# Antibody recognition of a RelE/ParE family toxin

The surface covered by the antibody was largely helical, with exposed aromatic side chains set among acidic ones. It belonged to a type II toxin-antitoxin system RelE/ParE family toxin from Bacteroidota. All structures and outcomes described here were computed, and none was tested in the laboratory.

Target sequence: MDYIIEFADKAQFELFDGWSWYEMQQTGLGNRFEDEVYKKIEQVRKNPLFYMVVGKHRQANTEVFPYVIVFRIEKKRNVIWIASIFHTSRHPKRKNR

Starting antibody Fv: VH: EVQLQESGPSLVKPSQTLSLTCSVTGDSFTTNFLNWIRKFPGNKLEYMGYIYKFGNALYNPSLKSRISITRDTSKNQYYLQLNSVTTEDTATYYCARNYASAGIAYWGQGTTLTVSS VL: DVLMTQTPLSLPVSLGDQASISCRSSQSAEYSRGVTIFEWYLQKPGQSPKLLIYKISTRFSGVPDRFSGSGSGTDFTLKISRVEAEDLGVYYCFQMFGYLFTFGAGTKLELK

Predicted complex (target, then binder):
Amino acid sequence: MDYIIEFADKAQFELFDGWSWYEMQQTGLGNRFEDEVYKKIEQVRKNPLFYMVVGKHRQANTEVFPYVIVFRIEKKRNVIWIASIFHTSRHPKRKNR
Amino acid sequence: EVQLQESGPSLVKPSQTLSLTCSVTGDSFTTNFLNWIRKFPGNKLEYMGYIYKFGNALYNPSLKSRISITRDTSKNQYYLQLNSVTTEDTATYYCARNYASAGIAYWGQGTTLTVSS
Amino acid sequence: DVLMTQTPLSLPVSLGDQASISCRSSQSAEYSRGVTIFEWYLQKPGQSPKLLIYKISTRFSGVPDRFSGSGSGTDFTLKISRVEAEDLGVYYCFQMFGYLFTFGAGTKLELK
């Protein structure tokens, strides 16, 4: 069963923001970041229940880039809803440990 | 070099749907976004929205109920649809693409569309 | 709602003059890791808009160094140190507020 991927506006902006940041560091690096995010989203689409539940959502980590993909399964619509794609270092509580 | 070309009708009647095509050459759609922008009479620019390589789009909230941006990766074409048009949708429509770490660096020539009875 | 005010709307000049265009917003936009998406565009008569400045002050490839951008927070400025005929046209600022991208109203740079 193939789920359809949909993005929250916030997640779409966060993907753009991540691309822009890495591309500014090195030409082509933003594209590699995008490729890794796409690869992880495709893994989530194929086996979404593999990923740990956190609250009302599930989380998947990208392999090389330090990002977390937050998603949920909307079974009635056959959709995986990508709620957020955030950089782990921007989590306030992690900096204060 | 990336080249973009808008095409579609030059005249649409009120309440109909405006449909435009952006054809892209010299580029692969594997990485960036494609943007739609319009310029009204009087030189006001409005950002309409973009489409990302998964086919997901982000729209200007003022247009969100009427706008659809889609793509056909096999043809390297992008489509703008705007429903329920009025004379206030008369504008020159541009498709445009970001370059690497820069802003919106590549623009089509623009196509002028008039909404009139 | 975020208001973005570009001034002046019309700027008559003589060739060789210095020109200054201001863009002010009702609120500041915050972006990841301190990156601010603020850009300037020029549309010459009969042409499509062209990117001049991105990231507040970085000139795009091929843009002469007589163009400079500056600003922070809610207040941004484009300066042209010596206006040339090829600089005439309409200038637009462009900023992202959350996930809403907004152009300023435009400033027409024209000969006196």

The prefixes H: and L: mark the antibody's heavy and light chains, and residues without a prefix belong to the target. Numbering runs sequentially along each chain. Each candidate was built on and compared with the parent sequence, the best design up to that point.

1. L:S32->T left the predicted binding essentially unchanged. In the first light-chain loop, serine had hydrogen-bonded to D17 and R90, whereas threonine rested against F13 and D17. A salt bridge from H:K64 to D9 also disappeared. The new packing may have offset the polar losses, and the edit was not kept.

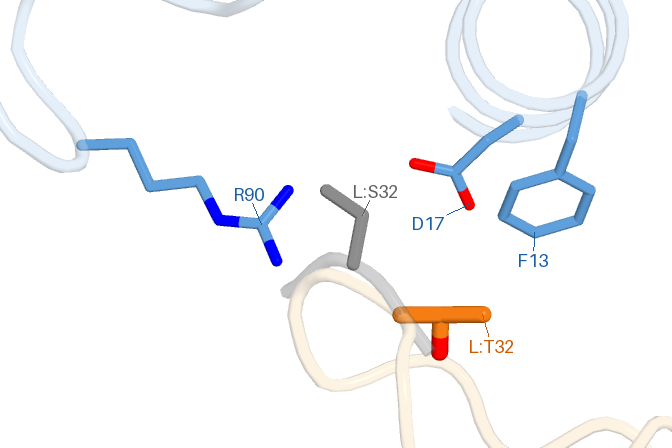
L:S32->T beside F13, D17 and R90, with the old side chain in gray, the new one in orange and target residues in blue. These views use one predicted model apiece and draw its polar contacts as dashes; the discussion ignores those that don't recur across predictions.

2. H:T31->S + L:R33->N underperformed in silico and was discarded. H:T31, in the first heavy-chain loop, had only grazed N31, while L:R33 had lain against W21 and hydrogen-bonded to H87. The candidate could not be placed reliably on the target, so its contacts offered no explanation.

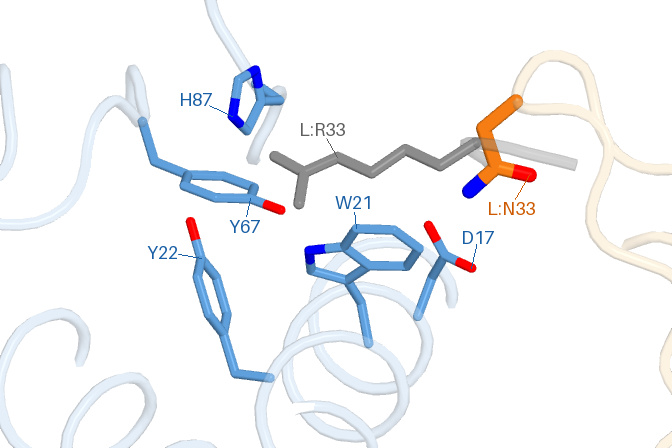
L:R33->N, overlaid on the earlier pose, near D17, W21 and H87.

3. H:T31->V + H:N32->L + H:S101->T + L:Y31->F scored about level with the parent sequence, which stayed in place. All three new heavy-chain residues touched W19, and L:F31 settled against F13. However, H:F33 lost its hold on W19, suggesting that nonpolar contact had been redistributed to little advantage.

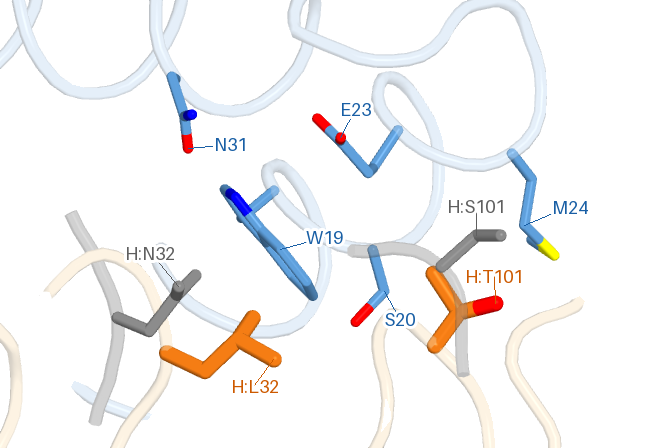
H:S101->T and H:N32->L with W19, E23, M24 and N31.

4. H:F33->R was predicted to bind more tightly. The phenylalanine had packed against F16 and W19, whereas arginine formed a salt bridge with E34. Elsewhere, H:S101 gained a hydrogen bond to E23, and some packing from the second heavy-chain loop was lost. Pairing a charge with E34 appeared to be worth more than the aromatic contact given up. This became the parent sequence.

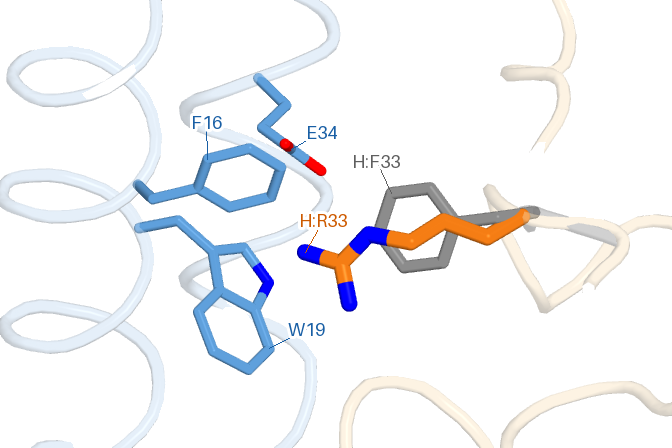
H:F33->R with F16, W19 and E34, the old binder overlaid on the new pose.

5. H:F54->L made no appreciable difference in silico and was not retained. In the second heavy-chain loop, leucine preserved the contact with Y38 and also reached I41, while L:Y99 lost a hydrogen bond to D9. This hydrophobic patch seemed to accept an aliphatic side chain as readily as phenylalanine.

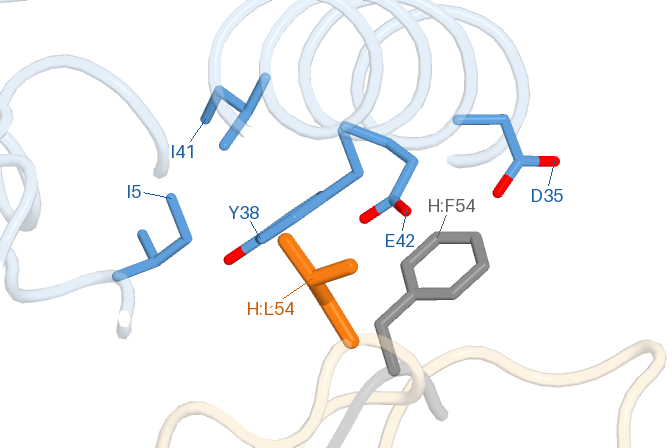
H:F54->L among D35, Y38, I41 and E42.

6. H:R33->L + H:Y52->P + H:F54->S + L:Y99->W was inferior by the score and was dropped. The antibody took a different pose. H:L33 touched F16 but could not pair with E34, and positions H:52 and H:54 both left Y38. In the third light-chain loop, tryptophan lay against D9, K10 and F13 without the tyrosine's hydrogen bond to D9. Any of these changes could have contributed.

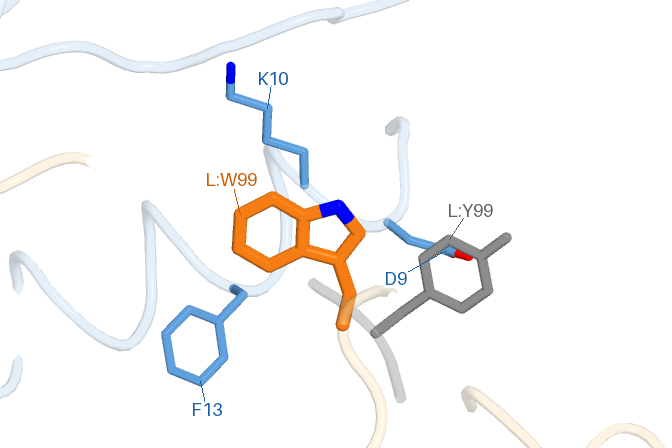
L:Y99->W with D9, K10 and F13, the old binder overlaid on the new pose.

7. H:N56->M + L:Y31->M outperformed the parent sequence in silico and replaced it. Asparagine had packed only on Y38, but the longer, flexible H:M56 reached I5, Y38, I41 and E42. L:M31 kept the tyrosine's contacts with F13, F16 and D17, though not S20. Wider coverage around Y38 was a plausible cause, although neither edit was tried alone.

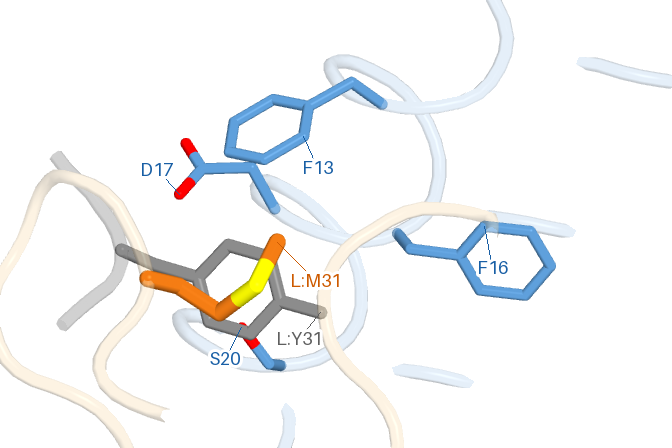
L:Y31->M beside F13, F16, D17 and S20.

8. With H:T31->I + H:F54->Y + L:V35->L + L:F101->T, binding was predicted to be weaker, and the edits were set aside. H:Y54 hydrogen-bonded to D35 but let go of K39 and E42, and L:L35 lost the valine's contact with W21. Neither H:I31 nor L:T101 engaged the target steadily, although L:F101 had packed on F16. The lost packing probably outweighed the polar gains.

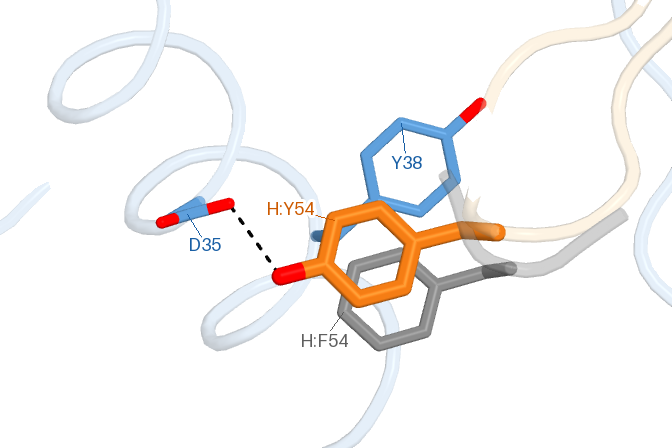
H:F54->Y with D35 and Y38, the old binder overlaid on the new pose.

9. H:N32->R + H:K53->S + H:S101->G + L:R33->N proved superior by the score and became the parent sequence. The pose shifted. Where asparagine had scarcely touched N31, H:R32 bonded to its backbone and formed salt bridges with E34 and D35. H:S53 gave up the lysine's bridge to D35, and H:G101 held E23 through its own backbone. L:N33 hydrogen-bonded to S20 and the D17 backbone, replacing an arginine that had paired with D17 but sat near the like-charged R90. Better placement of positive charge may explain the gain. No edit could be credited alone, and L:R33->N had also been part of the inferior candidate 2.

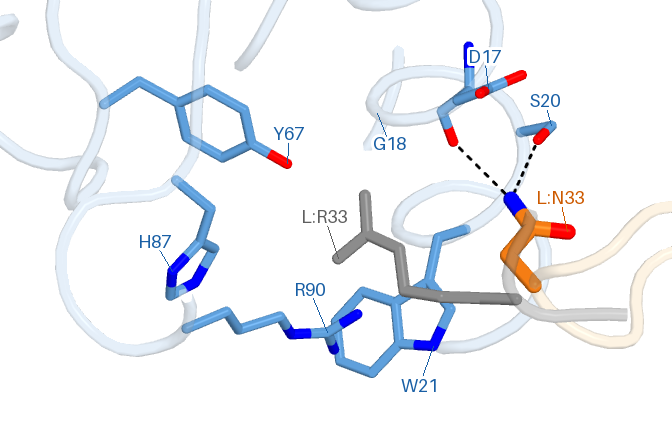
L:R33->N near D17, S20, W21 and R90.

10. L:Y99->W was predicted to bind more weakly and was not kept. Tyrosine had packed against F13, F16 and D17 and hydrogen-bonded to D17. Tryptophan kept both aromatic contacts but lost D17, and new contacts from L:N33 to that residue did not compensate. The tyrosine hydroxyl thus seemed useful at the acidic edge of this patch.

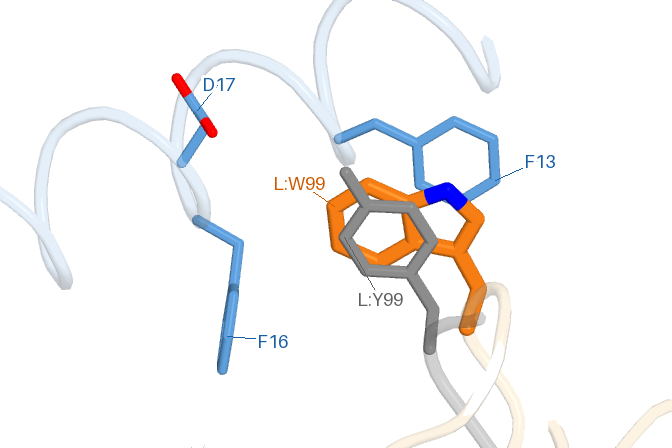
L:Y99->W against F13, F16 and D17.

11. H:L58->D + L:M31->F underperformed by a wide margin in silico and was rejected. L:F31 touched only F16, where methionine had also reached D17 and S20. Position H:58 remained peripheral but now brought a negative charge toward an acidic surface. Contacts with W19, I41 and E23 were lost elsewhere. Since phenylalanine at L:31 had been tolerated in candidate 3, the ring could not simply be blamed.

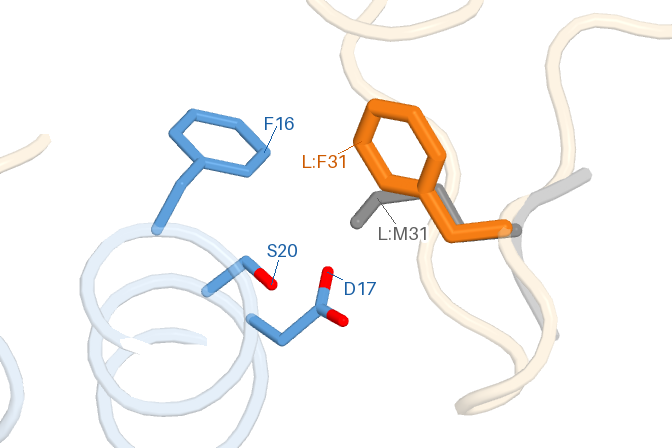
L:M31->F beside F16, D17 and S20.

12. For L:I37->F, the prediction was much weaker binding, and the parent sequence stood. Isoleucine, in the first light-chain loop, had packed on F16. Phenylalanine instead met W19, S20, E23 and M24, while H:R32 lost its salt bridge to D35, H:R33 left F16 and H:F54 left I41. The larger ring apparently gained neighbors by disturbing the fit of the heavy chain.

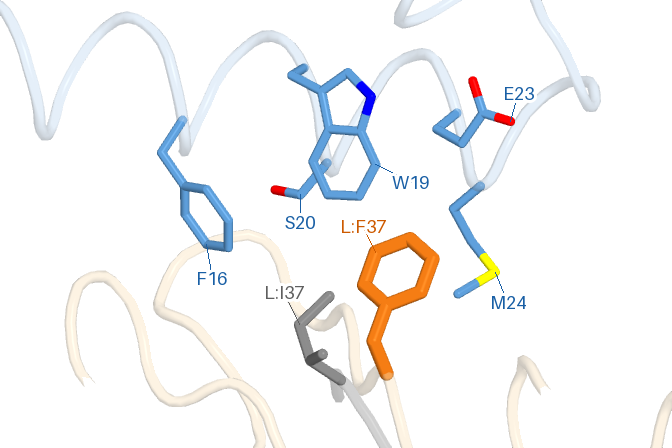
L:I37->F among F16, W19, S20, E23 and M24.

13. H:R33->Q + L:N33->D + L:I37->L + L:Y54->L was far inferior by the score and was discarded. In a shifted pose, H:Q33 hydrogen-bonded to N31 and E34 but lacked the salt bridge and the F16 contact. L:D33 put a negative charge beside D17 in place of two hydrogen bonds. L:L37 still touched F16, and framework position L:54 lost only a glancing contact with T27. The two charge changes were the likeliest causes.

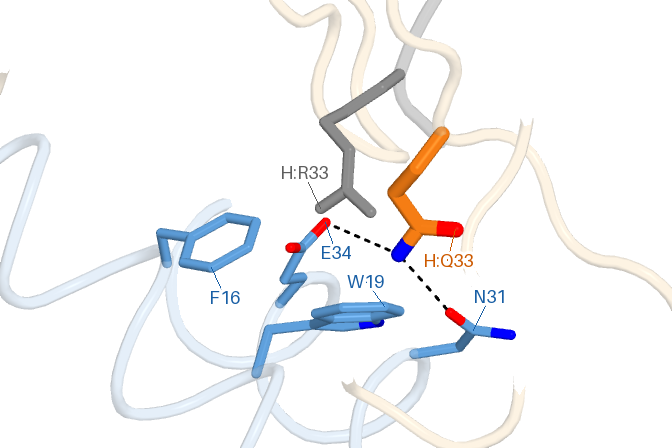
H:R33->Q with F16, W19, N31 and E34.

14. H:Y52->R + H:Y99->F + L:N33->S + L:Y99->F was predicted to bind far more weakly and was not adopted. H:R52 formed a salt bridge with E34 but gave up L15, and H:R33 lost its own bridge to E34, perhaps through competition. L:S33 bonded to D17 and touched W21 but no longer bonded to S20. L:F99 retained only F13, while H:F99, in the third heavy-chain loop, lost a marginal contact with N31.

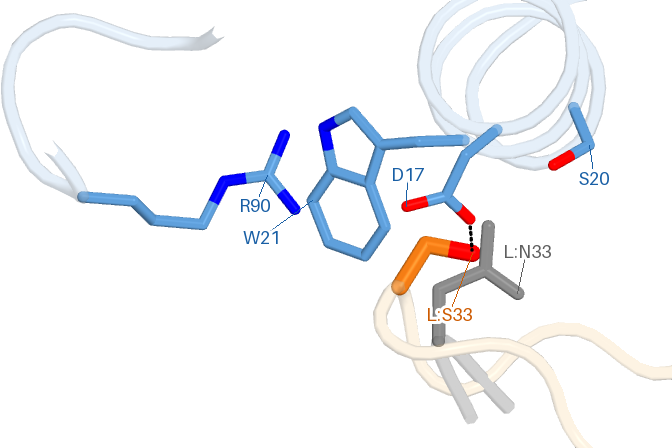
L:N33->S near D17, S20, W21 and R90.

15. H:R33->S + L:V35->N + L:Y54->S + L:Y99->F heavily underperformed in silico and was dropped. The pose shifted, and neither serine made a stable contact, so H:33 no longer held F16, W19 or E34. L:N35 traded packing on S20 and M24 for a hydrogen bond to D17, and L:F99 moved from F13, F16 and D17 to D9. These combined losses probably accounted for the decline.

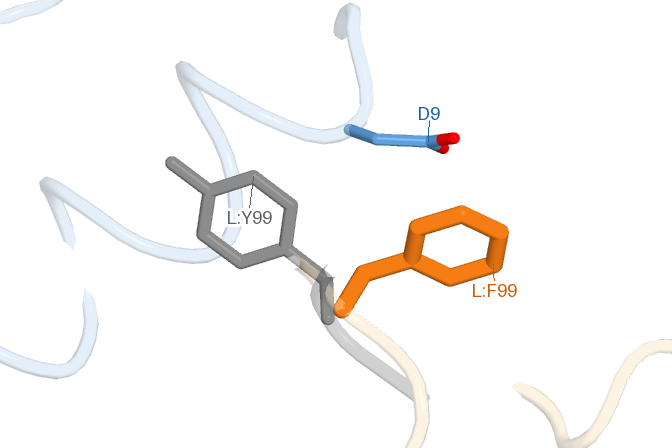
L:Y99->F beside D9, the old binder overlaid on the new pose.

The best design overall was candidate 9, which carried the edits of candidates 4 and 7 along with its own. It was far superior to the starting antibody by the score, and its interface was modelled with confidence.

Final sequence: VH: EVQLQESGPSLVKPSQTLSLTCSVTGDSFTTRRLNWIRKFPGNKLEYMGYIYSFGMALYNPSLKSRISITRDTSKNQYYLQLNSVTTEDTATYYCARNYAGAGIAYWGQGTTLTVSS VL: DVLMTQTPLSLPVSLGDQASISCRSSQSAEMSNGVTIFEWYLQKPGQSPKLLIYKISTRFSGVPDRFSGSGSGTDFTLKISRVEAEDLGVYYCFQMFGYLFTFGAGTKLELK

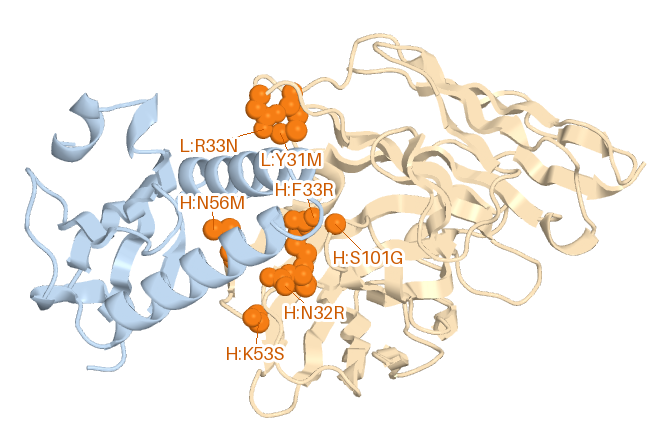
The final complex, with the target in pale blue, the binder in pale orange and side chains that differ from the start as orange spheres.

The predictions favored positive charge directed at E34 and D35, supplied by arginines at H:32 and H:33, with the evidence for H:33 resting on a single edit. Beside them, H:Y52 bonded to E34 and H:T31 to D35. The nonpolar surface of F7, L15, Y38 and I41 suited hydrophobic side chains such as H:F54 and H:M56. On the light chain, L:M31, L:I37, L:M96, L:Y99 and L:F101 converged on F16, with a compact side chain preferred at L:37 and tyrosine at L:99 to bond with D17. Neutral, polar L:N33 served D17 and S20, L:V35 covered M24, and H:G101 and L:K55 held E23.

The predictions most directly disfavored bulkier side chains at L:37 and L:99. Less certainly, because the edits came in groups, they argued against removing the H:33 arginine, adding another at H:52, or placing a carboxylate next to D17.